# A minibinder against a Microbacterium glycosyltransferase

The target is a glycosyltransferase from an unclassified Microbacterium.

Target sequence: MKRVDRIAEAVRELHAVDPSRPVRWVHFGDGPLMPQLREHVGAFPEGIEVDLRGQVPNSEIAAFYESGEVDLFVNLSASEGVPVSIMEAIAYDVPVVATAVGGTPEIVGSALRTGELVEAEASSGTVAATLASVLDAAPGTYAPRERWESEYDAERTGARAAELVSSLASGPRREHERP

Starting binder: RRIRLRYSVKPERDGGKTTLYITLYLEDDDDEELISQITYPVKHMFFYLPEDGKTLELGLQLPNNEFTAVTIPLQ

The two are predicted to dock like this:
Amino acid sequence: MKRVDRIAEAVRELHAVDPSRPVRWVHFGDGPLMPQLREHVGAFPEGIEVDLRGQVPNSEIAAFYESGEVDLFVNLSASEGVPVSIMEAIAYDVPVVATAVGGTPEIVGSALRTGELVEAEASSGTVAATLASVLDAAPGTYAPRERWESEYDAERTGARAAELVSSLASGPRREHERP
Amino acid sequence: RRIRLRYSVKPERDGGKTTLYITLYLEDDDDEELISQITYPVKHMFFYLPEDGKTLELGLQLPNNEFTAVTIPLQ
């Protein structure tokens, strides 16, 4: 099952657990999976609104975040390196549910107050429960923008990067190579 | 070889607007020789160092609020 289909199944299960919960899923992006996705969501119950917007300018994505209508961002892909879409959501004060891959655990987590992690192979039921937990969290449980602005400013980030890079250079491997 | 990362953060003012710049200096720690120097305008920045230690991966929030990724080779 493809990554976007996993999100679709989790959204369906989120609604199934509490059919009185209004659910609106907005998806940006286009690609070869779009016809399959449209067929998949076509079977959704009427309590789920699905808005597949395709590829849009970055300004439209920013305007959507700025509208205040976004309650949660979901990323279930295997992301390598820097999770740019997750950074974007956090910067707009939107909590994230994401798979624990690559650099994602360093920026998403309950202890960080930025959201929740799921295992890369988590079932759609587990993902749905996690989505519900974030949506139902008490006000103040998450503060993604506060975390982003306080912990990822240039000075703090530069200091942490310098420490980590320097620690690699002084590892045991380098010591045994000295004459 | 031993690698050291130094950094500086400097504001620059242009027409009443202030932009922050971060400069990363990648140096050979053994002979204090500069290997590379990279400067970016930033609001905020995230980094990721994969376990293989071969690259420093940066996520940048630019002054215009666009987000992008940059890879810096360490070897």
């Amino acid at each position: 099952m493809k990554r976007v289909d996993r999100i679709a199944e989790a959204v369906r299960e989120l609604h199934a657990v509490d059919p009185s919960r209004p659910v609106r899923w907005v998806h940006f992006g286009d690609g070869p999976l779009m016809p399959q996705l449209r067929e998949h969501v076509g079977a959704f119950p009427e309590g789920i609104e699905v808005d597949l917007r395709g590829q849009v300018p970055n300004s439209e994505i920013a305007a959507f975040y700025e509208s205040g209508e976004v309650d949660l961002f979901v990323n279930l892909s295997a992301s390598e390196g820097v999770p740019v879409s997750i950074m974007e959501a956090i910067a707009y004060d939107v909590p994230v549910v994401a798979t624990a891959v690559g650099g994602t655990p360093e920026i998403v987590g309950s202890a960080l107050r930025t959201g929740e992690l799921v295992e890369a192979e988590a079932s759609s039921g587990t993902v749905a429960a996690t989505l519900a937990s974030v949506l139902d969290a008490a006000p103040g449980t998450y503060a993604p923008r506060e975390r982003w602005e306080s912990e990822y400013d240039a000075e703090r980030t530069g200091a942490r990067a310098a420490e980590l890079v320097s620690s690699l250079a002084s590892g045991p491997r380098r010591e045994h190579e000295r004459p | 070889r031993r690698i050291r990362l130094r950094y500086s953060v400097k504001p620059e003012r242009d027409g009443g607007k202030t932009t922050l710049y971060i400069t990363l200096y990648l140096e050979d720690d053994d002979d204090e020789e500069l290997i590379s120097q990279i400067t970016y305008p930033v609001k905020h920045m995230f980094f990721y160092l994969p376990e293989d230690g071969k690259t420093l991966e940066l996520g940048l929030q630019l002054p215009n609020n666009e987000f992008t990724a940059v890879t810096i080779p360490l070897q």

All structures and binding effects described here come from computational prediction, not from laboratory measurement.

## The second and third strands

When I35L is introduced into the starting binder, predicted binding holds steady. Neither isoleucine nor leucine makes a lasting target contact from this third-strand position. The binder's Leu74 loses contact with the target's Val165 at no evident cost, and the parent sequence is kept.

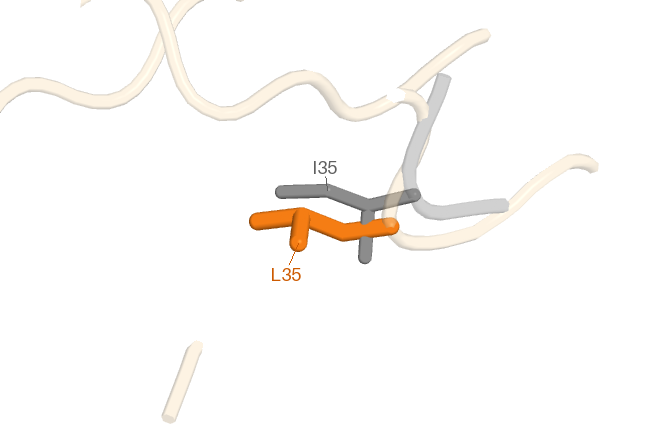
I35L, with no target residue near enough to draw; close-ups show old side chains in gray, new ones in orange and target residues in blue. These views use one predicted model apiece and draw its polar contacts as dashes; the text counts only contacts that most of the models share.

The I22L variant is predicted to bind about as well as the parent sequence, which stays in place. On the second strand, the binder's Ile22 only grazes the target's Ala154 and Gly158, and leucine gives up this apparently dispensable contact.

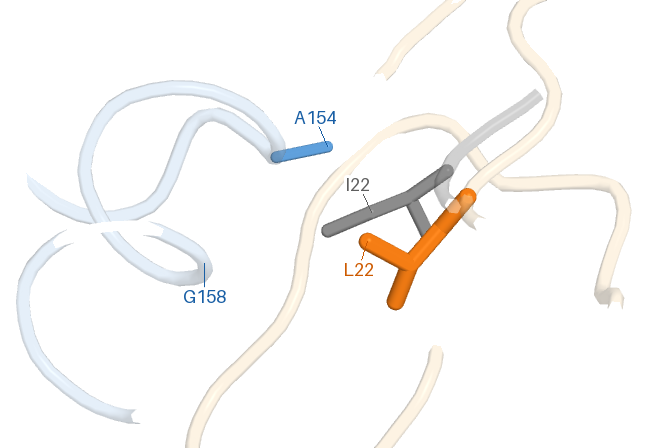
I22L beside the target's Ala154 and Gly158.

## The aromatic center

Taken together, F46R+F67S appear to disfavor predicted binding strongly, and the model cannot place the binder reliably. In the parent sequence, fourth-strand Phe46 lies against the target's Val82, Met87, Glu106, Ile107, Trp148 and Tyr152, while sixth-strand Phe67 covers the target's Met87, Glu88 and Ala91. Arginine would bring a charge into a largely nonpolar site, and serine would leave much of the neighboring surface uncovered. Either could be responsible, and both are discarded.

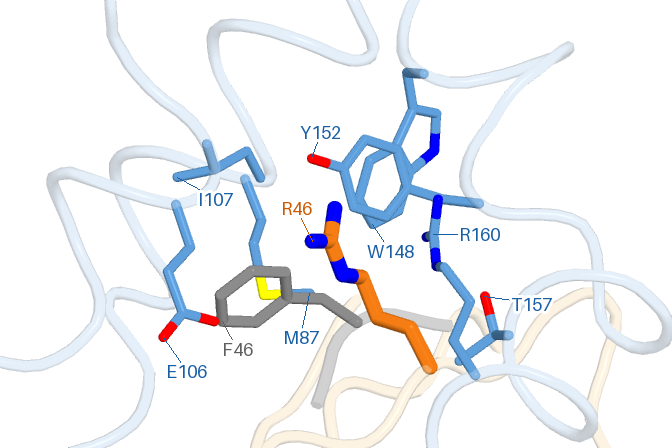
F46R laid onto the parent pose, among target residues including Met87, Ile107, Trp148 and Tyr152.

Given F47L+L60M, computed binding drops sharply, and the pair is rejected. The binder's Leu47 reaches the same target residues as phenylalanine did (Thr157, Arg160, Ala161 and Leu164), and its Met60, like leucine, only brushes the target's Met87. The pose shifts, however, and binder Arg2 and Leu56 lose target Ala169 and Val165, respectively. Side-chain shape may matter here even when the partners stay the same.

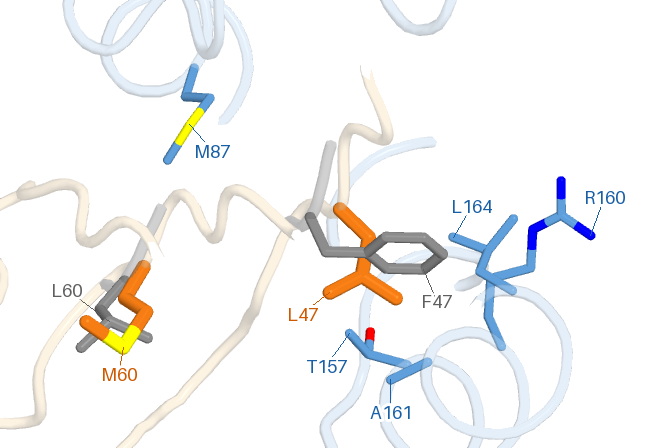
F47L+L60M with the target's Met87, Thr157, Arg160, Ala161 and Leu164.

## The first strand and the flanks of the center

In the modelled complex, the R13K+G15D+T23N variant is predicted to bind more favorably, and it becomes the parent sequence. Where the binder's Arg13 had no steady partner, Lys13 packs against the target's Glu155 and forms a salt bridge with it. Binder positions 15 and 23 have no lasting contact before or after.

The pose also moves. The binder's Pro11 settles on target Gly158 and Ala159, and its Val9 reaches target Val165, while its Arg2 and Leu5 lose contacts along the same helix. The salt bridge is a plausible contributor, but no mutation is tested alone.

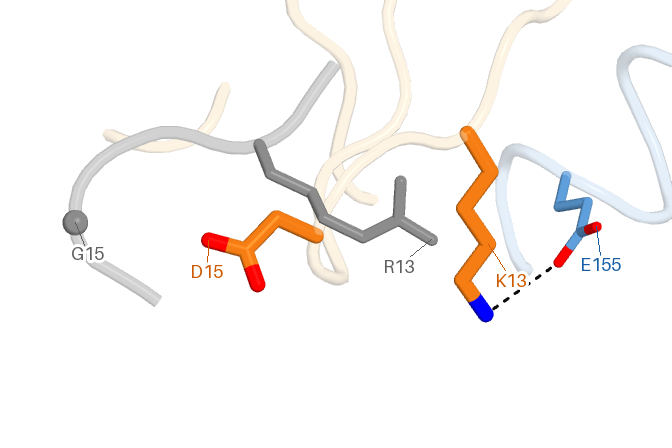
R13K+G15D and the target's Glu155, with the old binder laid onto the new pose.

When D30A+E57A+T68S is introduced, predicted binding declines steeply and no dependable pose emerges, so the variant is dropped. In the parent sequence, fifth-strand Glu57 rests on the target's Gly81 and Val82, Thr68 lightly touches the target's Val84 and Met87, and loop residue Asp30 has no steady contact. Shortening Glu57 removes the most obvious packing, although the other mutations may share the blame.

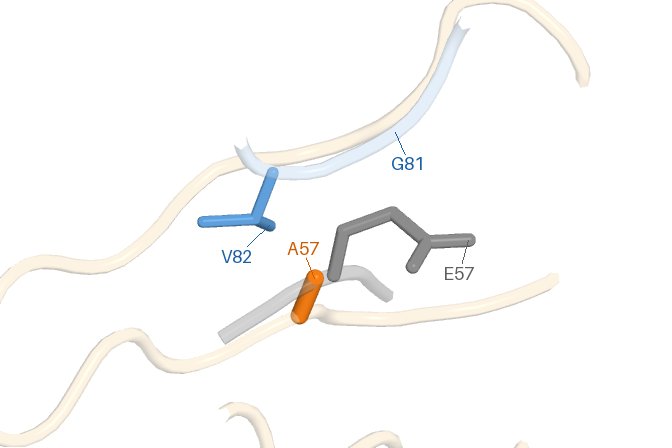
E57A beside the target's Gly81 and Val82.

The R6Q+Y7V+F46W variant is predicted to bind far worse, with no reliable placement, and is set aside. Glutamine should relieve the like-charge proximity of binder Arg6 to target Arg173, and binder Tyr7 only skims target Val165. Tryptophan may be too bulky for the site of the binder's Phe46, though the first-strand mutations could also disturb the fold.

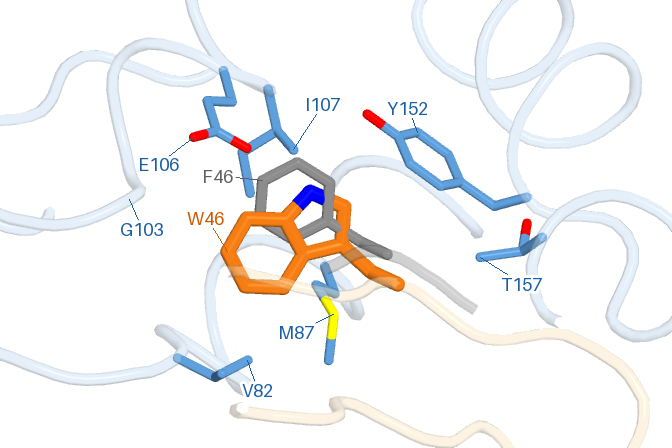
F46W among target residues including Val82, Met87, Ile107 and Tyr152.

As a pair, V42E+K43E appear highly unfavorable for predicted binding, leave the pose uncertain and are not kept. The binder's loop residue Val42 packs on the target's Ala154, and its Lys43 forms a backbone-to-backbone hydrogen bond with that alanine. Glutamate could make the same bond, but the target's Asp153 and Glu155 flank the site, so charge repulsion and lost nonpolar packing are reasonable explanations.

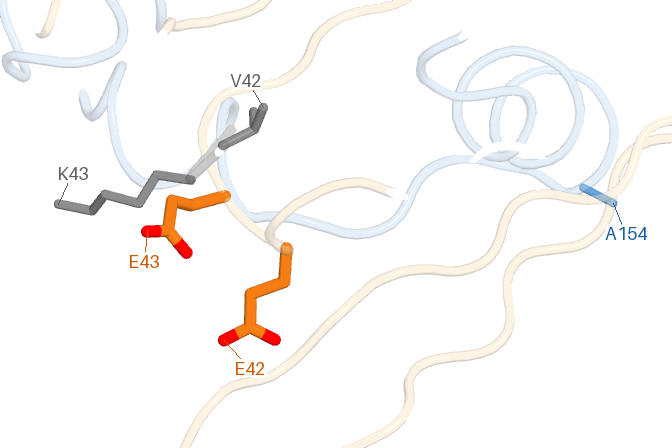
V42E+K43E near the target's Ala154.

With E57A+L60F, modelled binding falls far below that of the parent sequence, which is retained. The binder's Ala57 keeps target Val82 but loses Gly81, and the binder's Tyr48 loses that glycine too. Its Phe60 still only grazes target Met87. New contacts, from binder Phe46, Glu66 and Ala69 to target Pro83, Asn58 and Val82, respectively, do not compensate. Both variants containing E57A fare badly, which casts suspicion on it without isolating it.

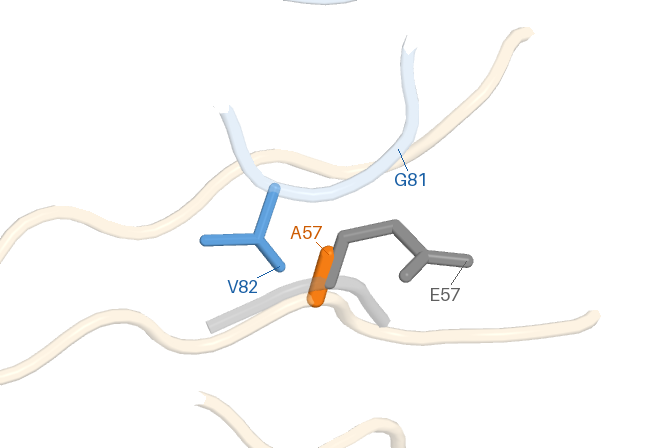
E57A against the target's Gly81 and Val82.

In simulations, the V9Y+D29F variant is predicted to bind less favorably, and it is not adopted. On the first strand, the binder's Val9 packs on target Val165, whereas the larger tyrosine lies against target Glu155. Binder Leu74 regains Val165, and loop position 29 makes no steady contact with either side chain. Tyrosine may fit the helix less well, or an exposed Phe29 may burden the binder itself.

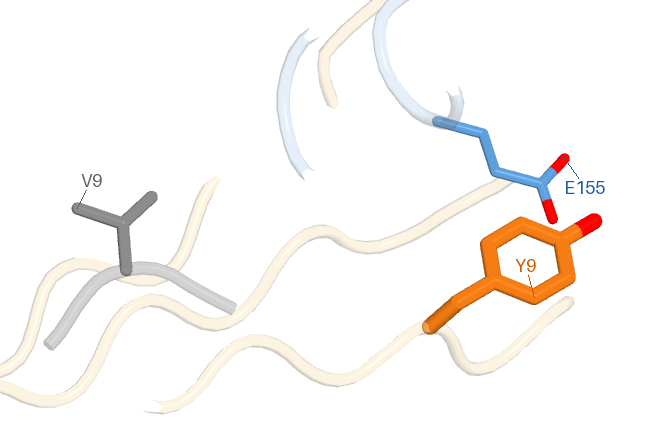
V9Y near the target's Glu155, with the old binder laid onto the new pose.

When S8T is introduced, predicted binding improves, and the mutation joins the parent sequence. Serine and threonine alike only skim the target's Val165, so direct contact does not explain the gain. Elsewhere, binder Met45 gains target Ala154, and binder Leu74 takes up Val165 as binder Val9 releases it. Threonine's branched side chain favors strands and may steady this one.

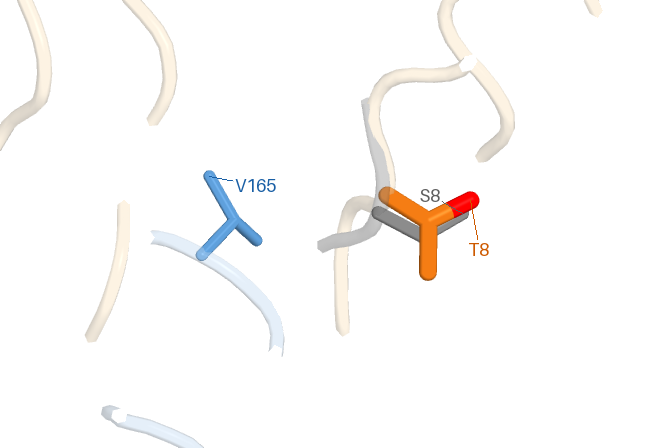
S8T beside the target's Val165.

The V42M+F67Y variant is expected to bind much worse, lacks a credible pose and is discarded. Methionine lengthens the compact binder side chain that rests on target Ala154. Tyrosine adds a hydroxyl to the binder ring covering target Met87, Glu88 and Ala91. Either site may be short of room, but the effects cannot be separated.

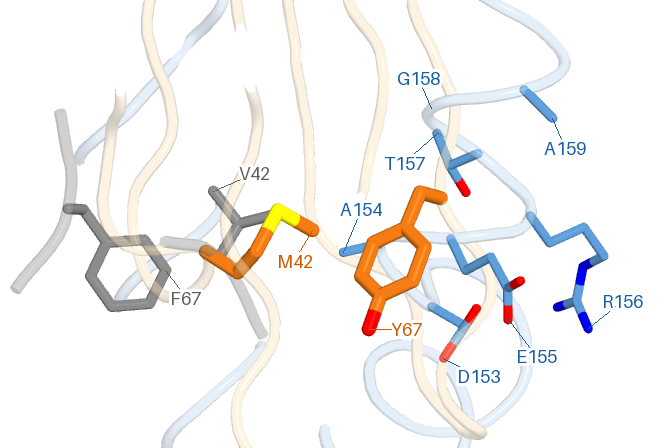
V42M+F67Y laid onto the parent pose, with target residues Asp153 through Ala159.

Taken on its own, F46Y appears neutral for predicted binding, and the parent sequence keeps phenylalanine. The binder's Tyr46 preserves the packing on target Val82, Met87, Glu106, Ile107, Trp148 and Tyr152. The site seems to accept a six-membered aromatic ring with or without a hydroxyl.

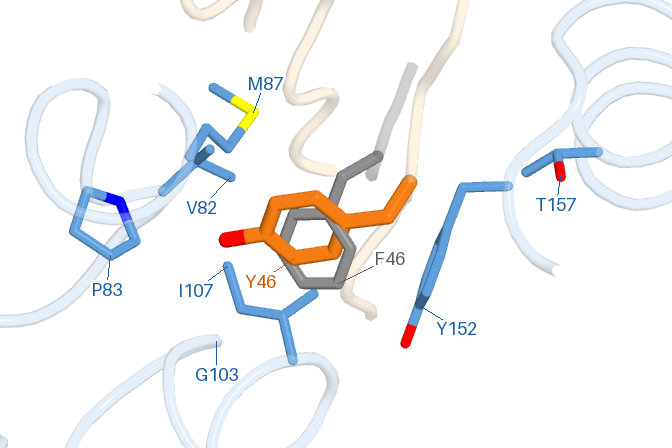
F46Y among target residues including Val82, Met87, Ile107 and Tyr152.

## The rim of the interface

Given E57D+P63D, computed binding rises, and both mutations are carried forward. The binder's Glu57 packs on target Val82 in the parent sequence, while the shorter aspartate only brushes Gly81 and Val82. Binder loop position 63 has no steady contact either way, and binder Leu56 gains target Ala161. These contacts do not clearly explain the improvement. They do suggest that close packing at position 57 is dispensable, so the E57A variants may suffer from the lost carboxylate or from their accompanying mutations.

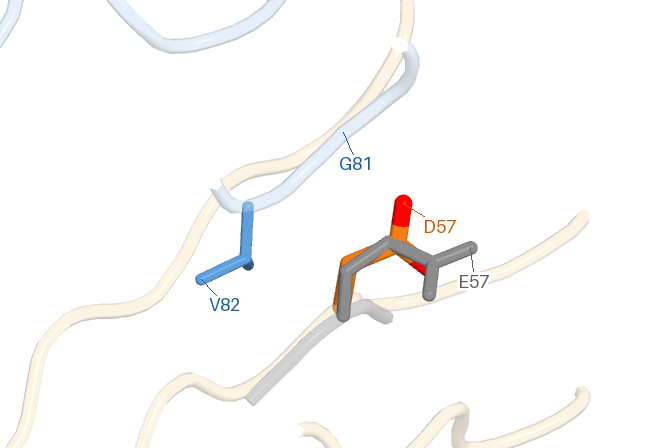
E57D beside the target's Gly81 and Val82.

In simulations, the R4E variant is predicted to bind about as favorably as the parent sequence, and it does not replace it. The binder's first-strand Arg4 packs against the target's Arg173, and glutamate turns this into a salt bridge. An ion pair on a probably exposed loop may gain little over interactions with water.

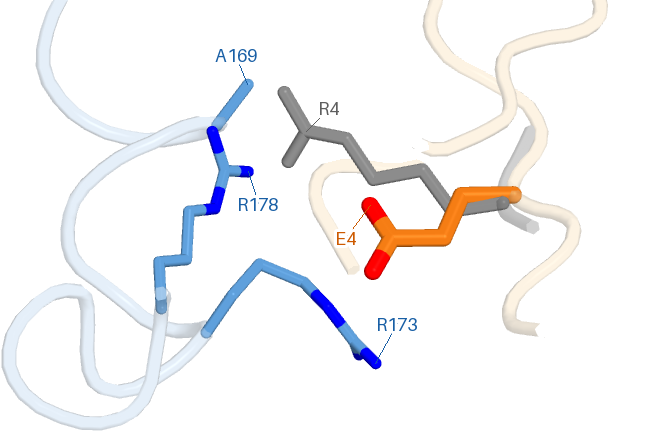
R4E with the target's Ala169, Arg173 and Arg178.

When L20I+L60Y+Q61D is introduced, predicted binding declines severely, the pose becomes unreliable and the variant is rejected. The binder's Leu20 and Leu60 only graze target Gly158 and Met87, respectively, but its fifth-strand Gln61 hydrogen-bonds to target Trp148. Aspartate may be too short to keep that bond. Every variant that replaces the binder's Leu60 fares badly, so this leucine may also matter, perhaps within the binder's fold.

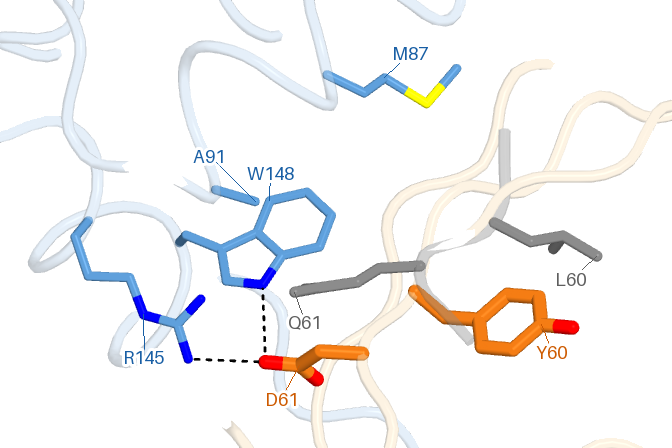
L60Y+Q61D near the target's Met87, Ala91, Arg145 and Trp148.

The I3Y+L20D+Y48F variant is predicted to bind far worse and is not kept. Unlike isoleucine, the binder's Tyr3 packs on target Val165 and Ala169 and forms a hydrogen bond involving backbone with target Ser166. Binder Phe48 keeps target Gly102, Gly103 and Glu106 but loses Gly81, and binder Asp20 gives up leucine's light touch on target Gly158. The pose shifts, pulling the binder's Val9 and Pro11 off the target helix. A charge at a possibly buried strand position may outweigh the new contacts.

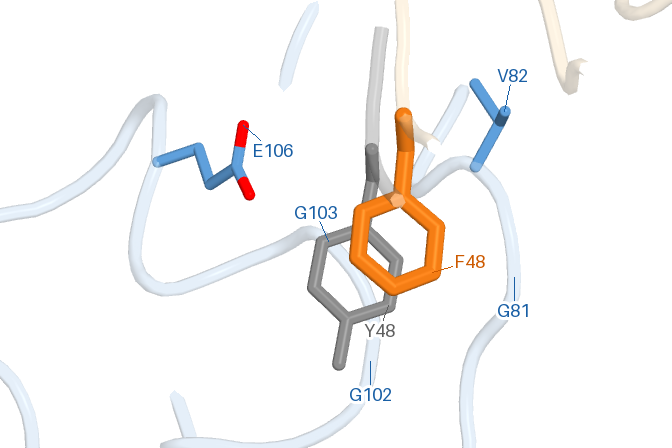
Y48F with the target's Gly81, Val82, Gly102, Gly103 and Glu106.

## The assembled interface

The best design carries S8T+R13K+G15D+T23N+E57D+P63D. It is predicted to bind far better than the starting binder, with a confidently modelled interface.

Final binder: RRIRLRYTVKPEKDDGKTTLYINLYLEDDDDEELISQITYPVKHMFFYLPEDGKTLDLGLQLDNNEFTAVTIPLQ

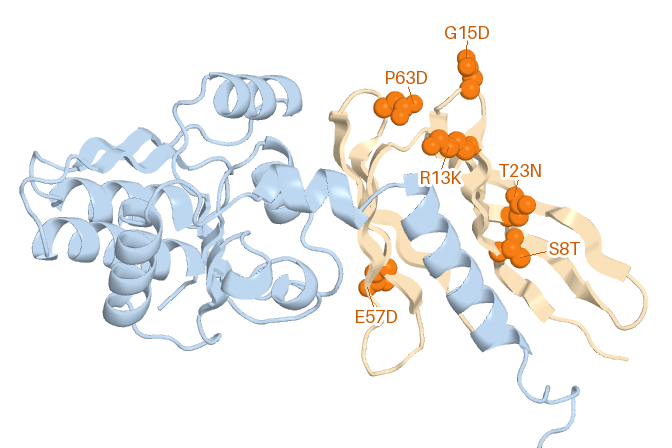
The final complex, with the target in pale blue, the binder in pale orange and side chains that differ from the start as orange spheres.

The predictions favor a binder anchored by its fourth strand. Binder Lys43 and Met45 form backbone hydrogen bonds with target Ala154 and Tyr152, and His44 lies against target Trp148, Glu149 and Tyr152. Binder position 46 suits phenylalanine or tyrosine, packed among target Val82, Ile107, Trp148 and Tyr152. Beside it, binder Phe47 covers the target helix from Thr157 to Leu164, and Tyr48 covers the target's glycine-containing loops.

Around this center, the favored binder has compact Val42 on target Ala154, Phe67 over target Met87 and Ala91, and Gln61 bonded to target Trp148. It also pairs Lys13 with target Glu155, has threonine at position 8 and keeps an acid at 57.

The predictions argue against acids near target Ala154, arginine or tryptophan at binder position 46, and replacing binder Leu20, Phe47, Leu60 or Phe67, although each warning rests on combined mutations. Added contacts at the rim are not enough to improve predicted binding, and the best design leaves the aromatic center intact.